Student: The site on ComK from Tepidibacillus mixes aromatic and aliphatic side chains with charged ones. How does a binder cover the greasy parts while satisfying their polar neighbours?

The target is: MKKNQFYPFMLKGSAFFAEPIQDRGLLLKVLYQDGTKEIFSTTAQSFLNQMIHFFGYDLVPLRKQYGQAIGKQQMVPLPLLEDWILIPLKLSNQPNGEFFTGWVVAQSMVHMEEENKSITKLFLEGNHMIYCGHRLSFCDQQIRHVALVQHRYRLLHGKGNLQLKEGRLSYFL

The starting minibinder, of 78 residues, is: QEERRRRRDREARIREEFFEFMAEIEELIERFNRDVSHPAPFAKSPKQREEYREFAYERFMRRVRRAFRRLRRALEAE

Structure prediction before any mutation:
Amino acid sequence: MKKNQFYPFMLKGSAFFAEPIQDRGLLLKVLYQDGTKEIFSTTAQSFLNQMIHFFGYDLVPLRKQYGQAIGKQQMVPLPLLEDWILIPLKLSNQPNGEFFTGWVVAQSMVHMEEENKSITKLFLEGNHMIYCGHRLSFCDQQIRHVALVQHRYRLLHGKGNLQLKEGRLSYFL
Amino acid sequence: QEERRRRRDREARIREEFFEFMAEIEELIERFNRDVSHPAPFAKSPKQREEYREFAYERFMRRVRRAFRRLRRALEAE
């Protein structure tokens, strides 16, 4: 069962992406907000899909729903909670390495700065530093898309339970 | 005289820290309530909803504990 792999990420994750490991091929690197990291023998897409299915979603409808909020069909940030939004980016540990689509928790992004005109450095909660195979302006745009996606999430989850609907307020208190 | 002024200043800083903490907690509560309000387009089985609510609550509590630790550290600095 892979729940023990992705559940800790949902609580304290900063990013996950594919990393080539000498003599082991392409493995998944997972970075945590406490500075720790793990390596799993799985793909970024499989890891993402398991989390999405845990939340009761499917990737294609989820991406379409939030892609409409930003006018895009690909590289769409995905909100799994209001304050926990996954940003798709091309990621690597090396500025001159091969970049693969991975995911960064928007709320774990501390700082971004230009490495060169095609590559951005990302500084993540947990003192992690990784590289993004996009120029800084693209990364800035992805951060701005997070706000639009978050707004759409709030609309879809609506008024919440501020109306005293049975069970919602009582379960909290 | 000087001691009375120091006490007033310290008390004002403490009140400000509590206000900011309470505002943060209110924000966290509102977000939690939205997270556990099942969106109609994504409704799933009762078991999935319960697992989701447990996760959302666990994550909410982690943020509340973090906010409390931040407040405690700020008050200990006084």
């Amino acid at each position: 069962m892979k729940k023990n792999q992705f559940y800790p990420f949902m609580l304290k994750g900063s990013a996950f992406f594919a990393e080539p490991i000498q003599d082991r091929g392409l493995l998944l690197k997972v970075l945590y907000q406490d500075g720790t990291k793990e390596i799993f023998s799985t793909t970024a897409q499989s890891f993402l899909n398991q989390m999405i299915h845990f939340f009761g979603y499917d990737l294609v409808p989820l991406r379409k729903q939030y892609g409409q909020a930003i006018g895009k069909q690909q590289m769409v940030p995905l909100p799994l909670l209001e304050d926990w939004i996954l940003i798709p980016l091309k990621l690597s540990n090396q500025p001159n390495g091969e970049f693969f689509t991975g995911w960064v928790v928007a709320q774990s992004m501390v700082h971004m700065e230009e490495e060169n005109k095609s590559i951005t450095k990302l500084f993540l909660e947990g003192n992690h530093m990784i590289y993004c195979g996009h120029r800084l302006s693209f990364c800035d745009q992805q951060i701005r898309h997070v706000a639009l996606v978050q707004h759409r999430y709030r609309l879809l989850h609506g008024k919440g339970n501020l109306q005293l609907k049975e069970g919602r307020l009582s379960y909290f208190l | 005289q000087e001691e009375r002024r120091r006490r007033r200043d310290r008390e004002a800083r403490i009140r400000e820290e509590f206000f900011e903490f309470m505002a943060e907690i209110e924000e966290l509560i509102e977000r939690f309530n939205r997270d556990v309000s099942h969106p109609a387009p994504f409704a799933k089985s009762p078991k999935q909803r319960e697992e989701y609510r447990e996760f959302a609550y666990e994550r909410f509590m982690r943020r509340v504990r973090r906010a409390f630790r931040r407040l405690r550290r700020a008050l200990e600095a006084e």

Tutor: It offers two helices and their connecting loop. All structures and outcomes here are computed, with each effect judged by comparing predicted interfaces, so nothing is measured.

Student: The first step mutates the binder's second helix: R59->F.

Tutor: That is predicted to be beneficial. Arginine hydrogen-bonds to the target's M10 backbone and forms a salt bridge with its D83. Phenylalanine gives up both but still lies against target L81 and W84, which probably prefer a nonpolar ring to a charge. This becomes the current lead.

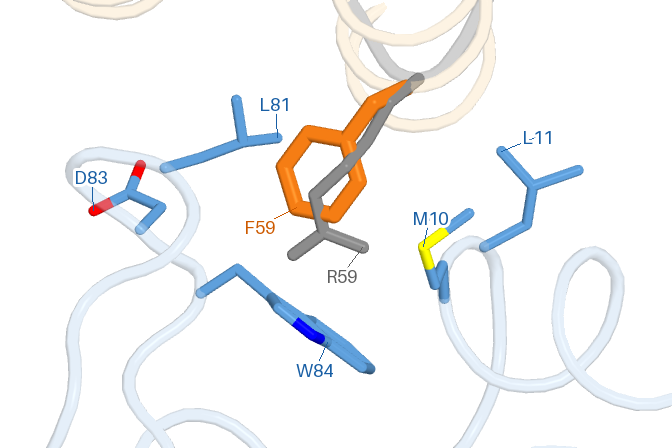
R59->F near target M10, L81, D83 and W84, with the old side chain gray, the new one orange and target residues blue. Throughout, dashed lines are the polar contacts of just the one model drawn; the text counts only contacts that most of the models share.

Student: What about H38->W + P39->F, in the first helix?

Tutor: It scores far below the lead. Beforehand, H38 rests on target H157 and P39 has no stable partner. Afterwards the binder cannot be placed reliably, so contacts offer no explanation.

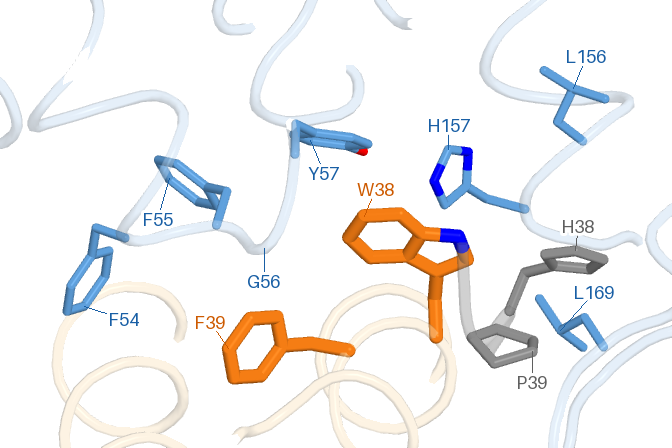
H38->W + P39->F with target F55, Y57, L156 and H157.

Student: And R31->S + E54->Q?

Tutor: The pair is predicted to be neutral, and the lead stays. Position 31 trades a salt bridge to target D83 for a hydrogen bond, while position 54 loses a marginal touch on target Y7. Neither charge seems essential.

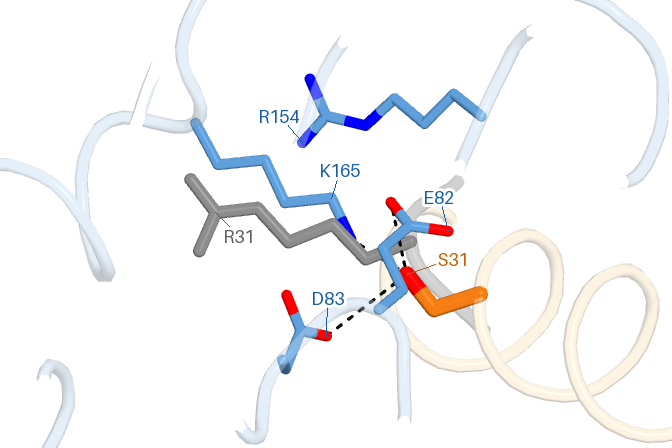
R31->S beside target E82 and D83.

Student: Next is E27->S + Y52->V.

Tutor: This scores above the current lead and replaces it. Position 27 makes no lasting contact either way. Tyrosine 52 touches target F55 and L81 and hydrogen-bonds to its Y153; valine instead sits against target F54 and F55 as the binder shifts. A compact side chain may fit those rings better, though the mutations are not separated.

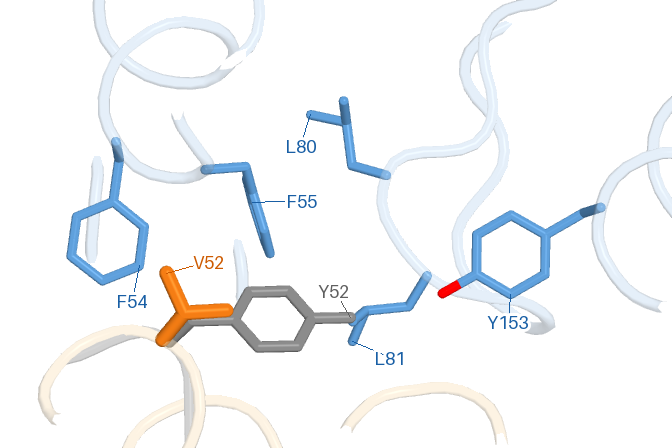
Y52->V among target F54, F55, L81 and Y153.

Student: How does K44->M + F55->W fare?

Tutor: It is predicted to be deleterious. Loop position 44 only grazes the target with either residue. Tryptophan keeps all of phenylalanine's partners, target Y7, M10, L11, F54, F55 and L81, but the binder moves and its R66 loses a salt bridge to target E125. The larger ring may be awkward here, although methionine could contribute.

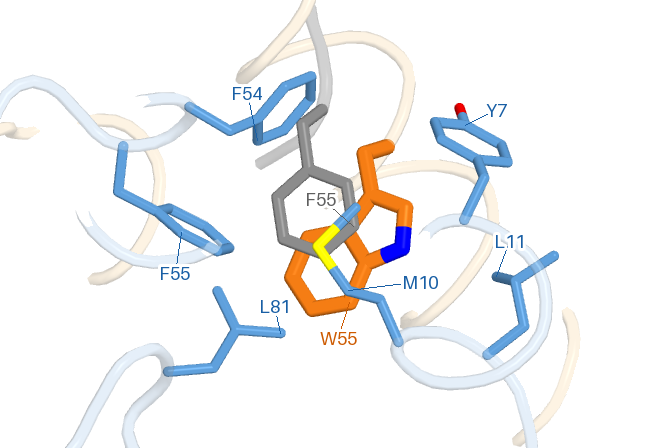
F55->W with target Y7, M10, L11, F54, F55 and L81.

Student: Then F32->E + V52->M?

Tutor: That falls far below the lead. Position 32 exchanges nonpolar contact with target L164 for a salt bridge to its R168. Methionine 52 keeps target F55 but loses F54. Either loss of hydrophobic packing could be responsible, and the new ion pair does not rescue the design.

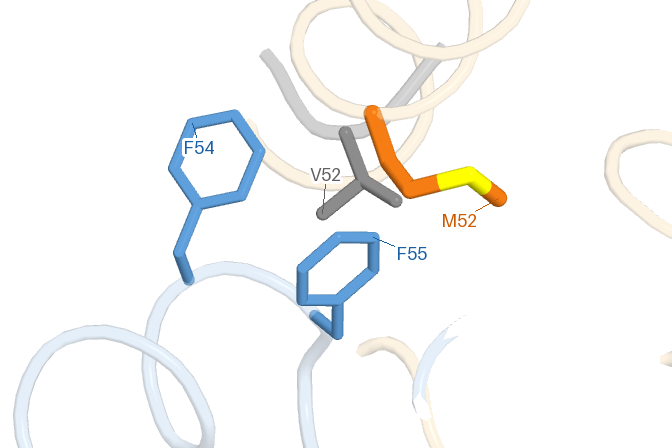
V52->M beside target F54 and F55.

Student: What happens with E26->D + F55->L?

Tutor: The prediction is neutral, so neither is kept. Position 26 has no regular partner before or after. Leucine reaches the same target residues as phenylalanine, with some rearrangement elsewhere, suggesting that this hydrophobic patch does not require a ring.

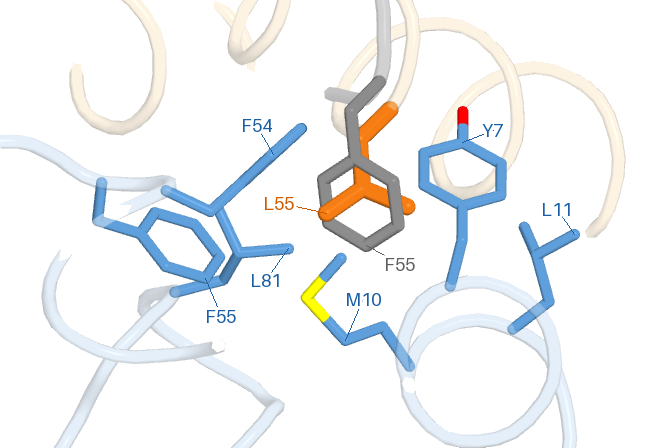
F55->L with target Y7, M10, L11, F54, F55 and L81.

Student: And M22->P + P41->R?

Tutor: It scores level with the lead. Neither residue at 22 engages the target. In a shifted pose, position 41 swaps packing on target Y57 for a hydrogen bond to its L156 backbone, perhaps an even trade.

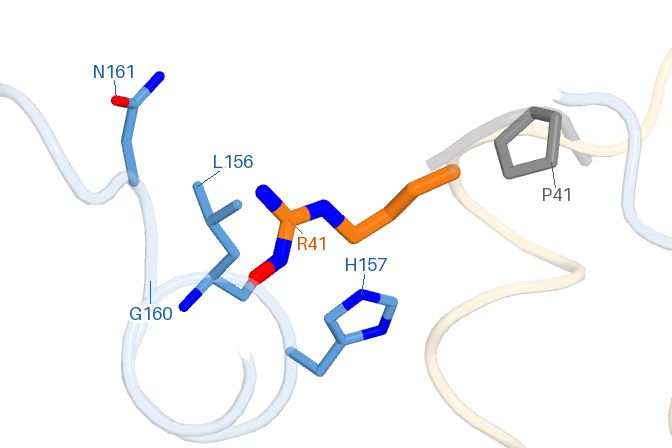
P41->R near target L156 and H157, with the old binder laid onto the new pose.

Student: What does R31->A + R63->I do?

Tutor: Very little, by prediction. Alanine loses the salt bridge to target D83 but still touches its E82. Isoleucine drops arginine's faint contacts with target L11 and Q33. Both arginines look dispensable, and the lead is unchanged.

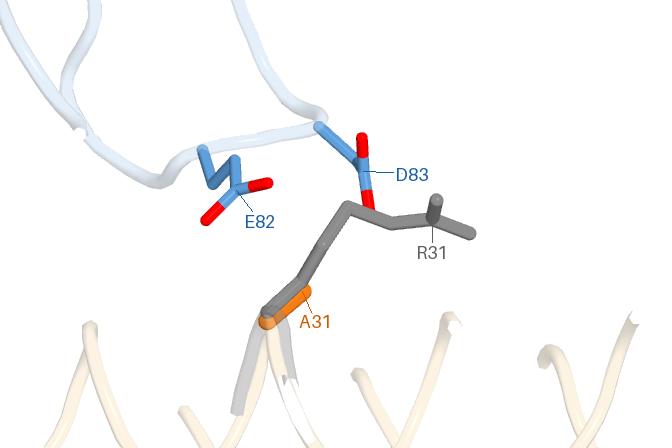
R31->A beside target E82 and D83.

Student: Suppose H38->W comes alone.

Tutor: It is predicted to be neutral. Histidine packs and hydrogen-bonds with target H157. Tryptophan does too, and also reaches target L156 and F172, but the added surface brings no clear gain and is not adopted.

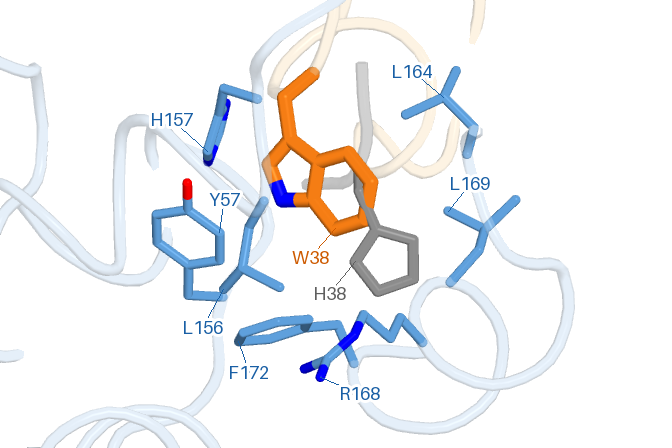
H38->W with target L156, H157 and F172.

Student: Now P39->F + R70->H?

Tutor: This is predicted to be beneficial and becomes the current lead. Proline merely brushes target H157, whereas phenylalanine nestles against target F55, Y57 and L81. The binder shifts, and its H38 now hydrogen-bonds to target Y57 and Y66. Position 70 has no consistent contact either way, so the new ring is the likelier cause, though unproven.

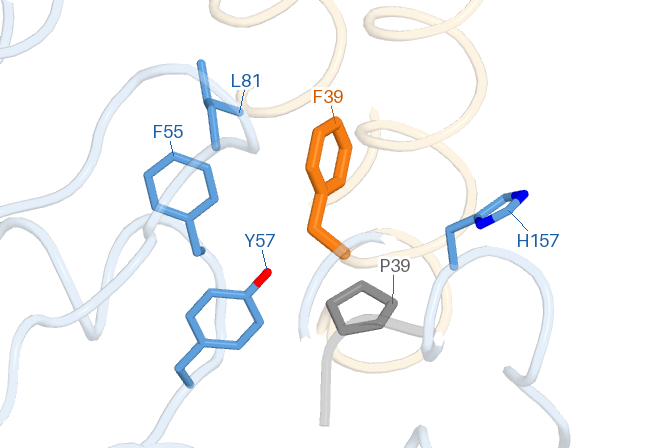
P39->F with target F55, Y57, L81 and H157.

Student: On that lead, what about H38->W + R53->L?

Tutor: It scores below the lead. Tryptophan touches only target H157, forfeiting histidine's hydrogen bonds to the target tyrosines and its packing on Y57, Y153 and L156. Position 53 stays uninvolved. Tryptophan is tolerated on the earlier lead, so histidine seems to matter once F39 is beside it, which may also explain the second step.

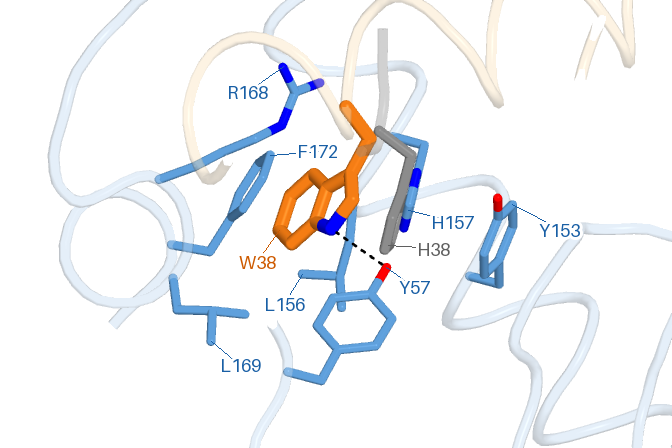
H38->W near target Y57, Y153, L156 and H157.

Student: How about E51->V + E58->M?

Tutor: That is predicted to be strongly deleterious. In the lead, E51 lies against target F54, while E58 hydrogen-bonds to target Y7 and touches its L11. The variant has no trustworthy pose, leaving the cause uncertain, but these glutamates may form a useful polar rim around the greasy patch.

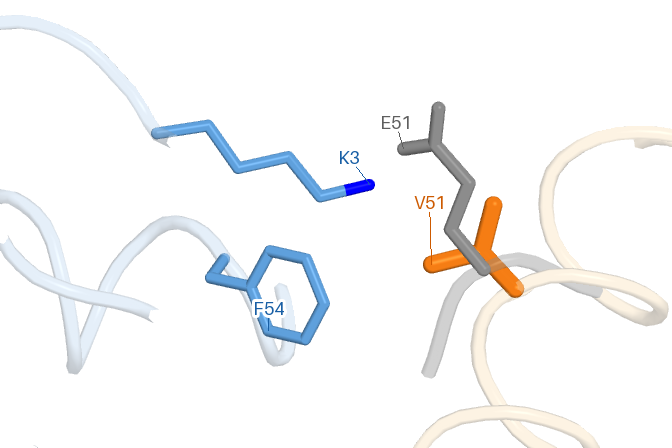
E51->V near target K3 and F54, with the variant laid onto the earlier design's pose.

Student: And E30->S + R31->A?

Tutor: The score is about the same, and the lead stands. Position 30 has no firm contact in either form. Alanine again retains target E82 and gives up the D83 salt bridge without evident cost.

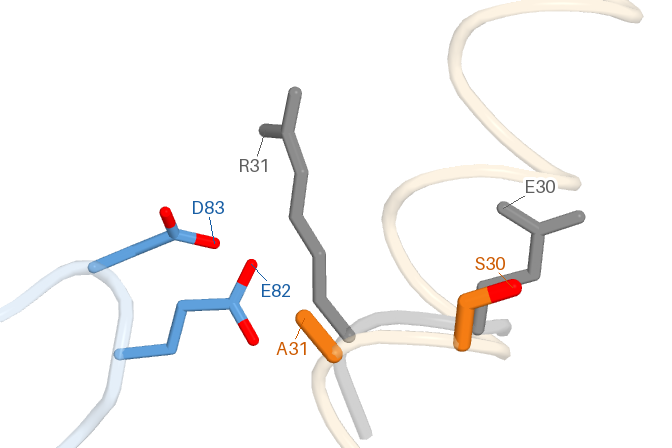
R31->A + E30->S near target E82 and D83.

Student: What of R34->S + D35->Q?

Tutor: It lands far below the lead. R34 normally forms a salt bridge with target E82, and D35 hydrogen-bonds to the target's E82 backbone and Y153, despite the like charge nearby. The variant gives no dependable pose. This polar network may hold the first helix in place, but the two contributions cannot be separated.

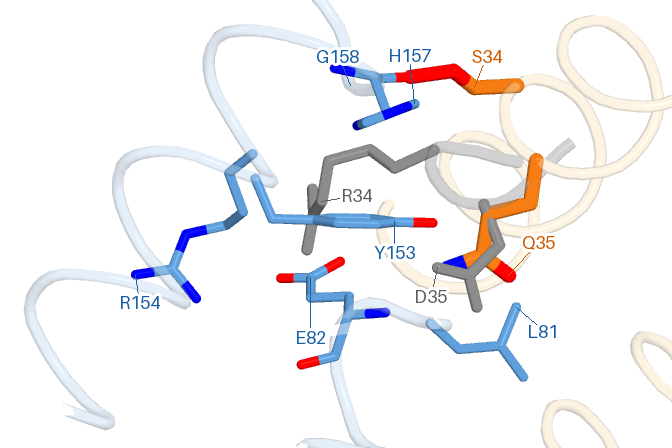
R34->S + D35->Q with target L81, E82, Y153 and H157.

Student: Which design is best overall?

Tutor: The one carrying R59->F + E27->S + Y52->V + P39->F + R70->H. It scores far above the start, with a confidently predicted interface.

Its sequence is: QEERRRRRDREARIREEFFEFMAEIESLIERFNRDVSHFAPFAKSPKQREEVREFAYEFFMRRVRRAFRHLRRALEAE

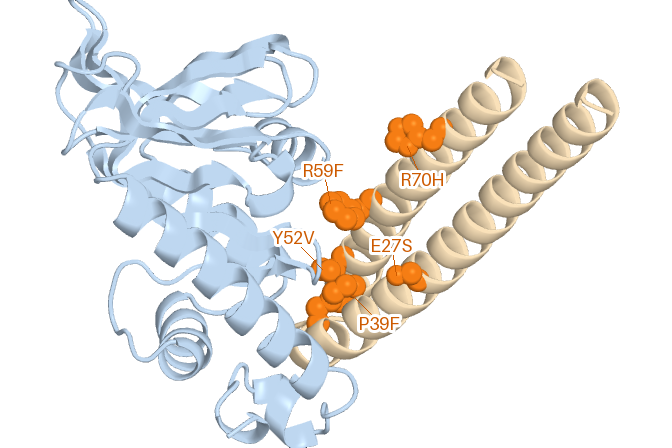
The final complex, with the target pale blue, the binder pale orange and side chains that differ from the start as orange spheres.

Student: So what does this target want?

Tutor: The predictions favor a hydrophobic centre: binder F39 against target F55, Y57 and L81, a compact V52 against target F54 and F55, phenylalanine or leucine at binder 55, and binder F59 on target L81 and W84.

Around it they favor polar partners: binder H38 for target Y57 and Y66, binder R34 and D35 for target E82 and Y153, and the glutamates at binder 51 and 58. Binder position 31 is permissive.

They argue against replacing those acidic pairs or the R34/D35 pair wholesale, against tryptophan at 55 or at 38 beside F39, and against combining glutamate at 32 with methionine at 52. Those warnings come from paired mutations, so each is firmer for the combination than for any single residue.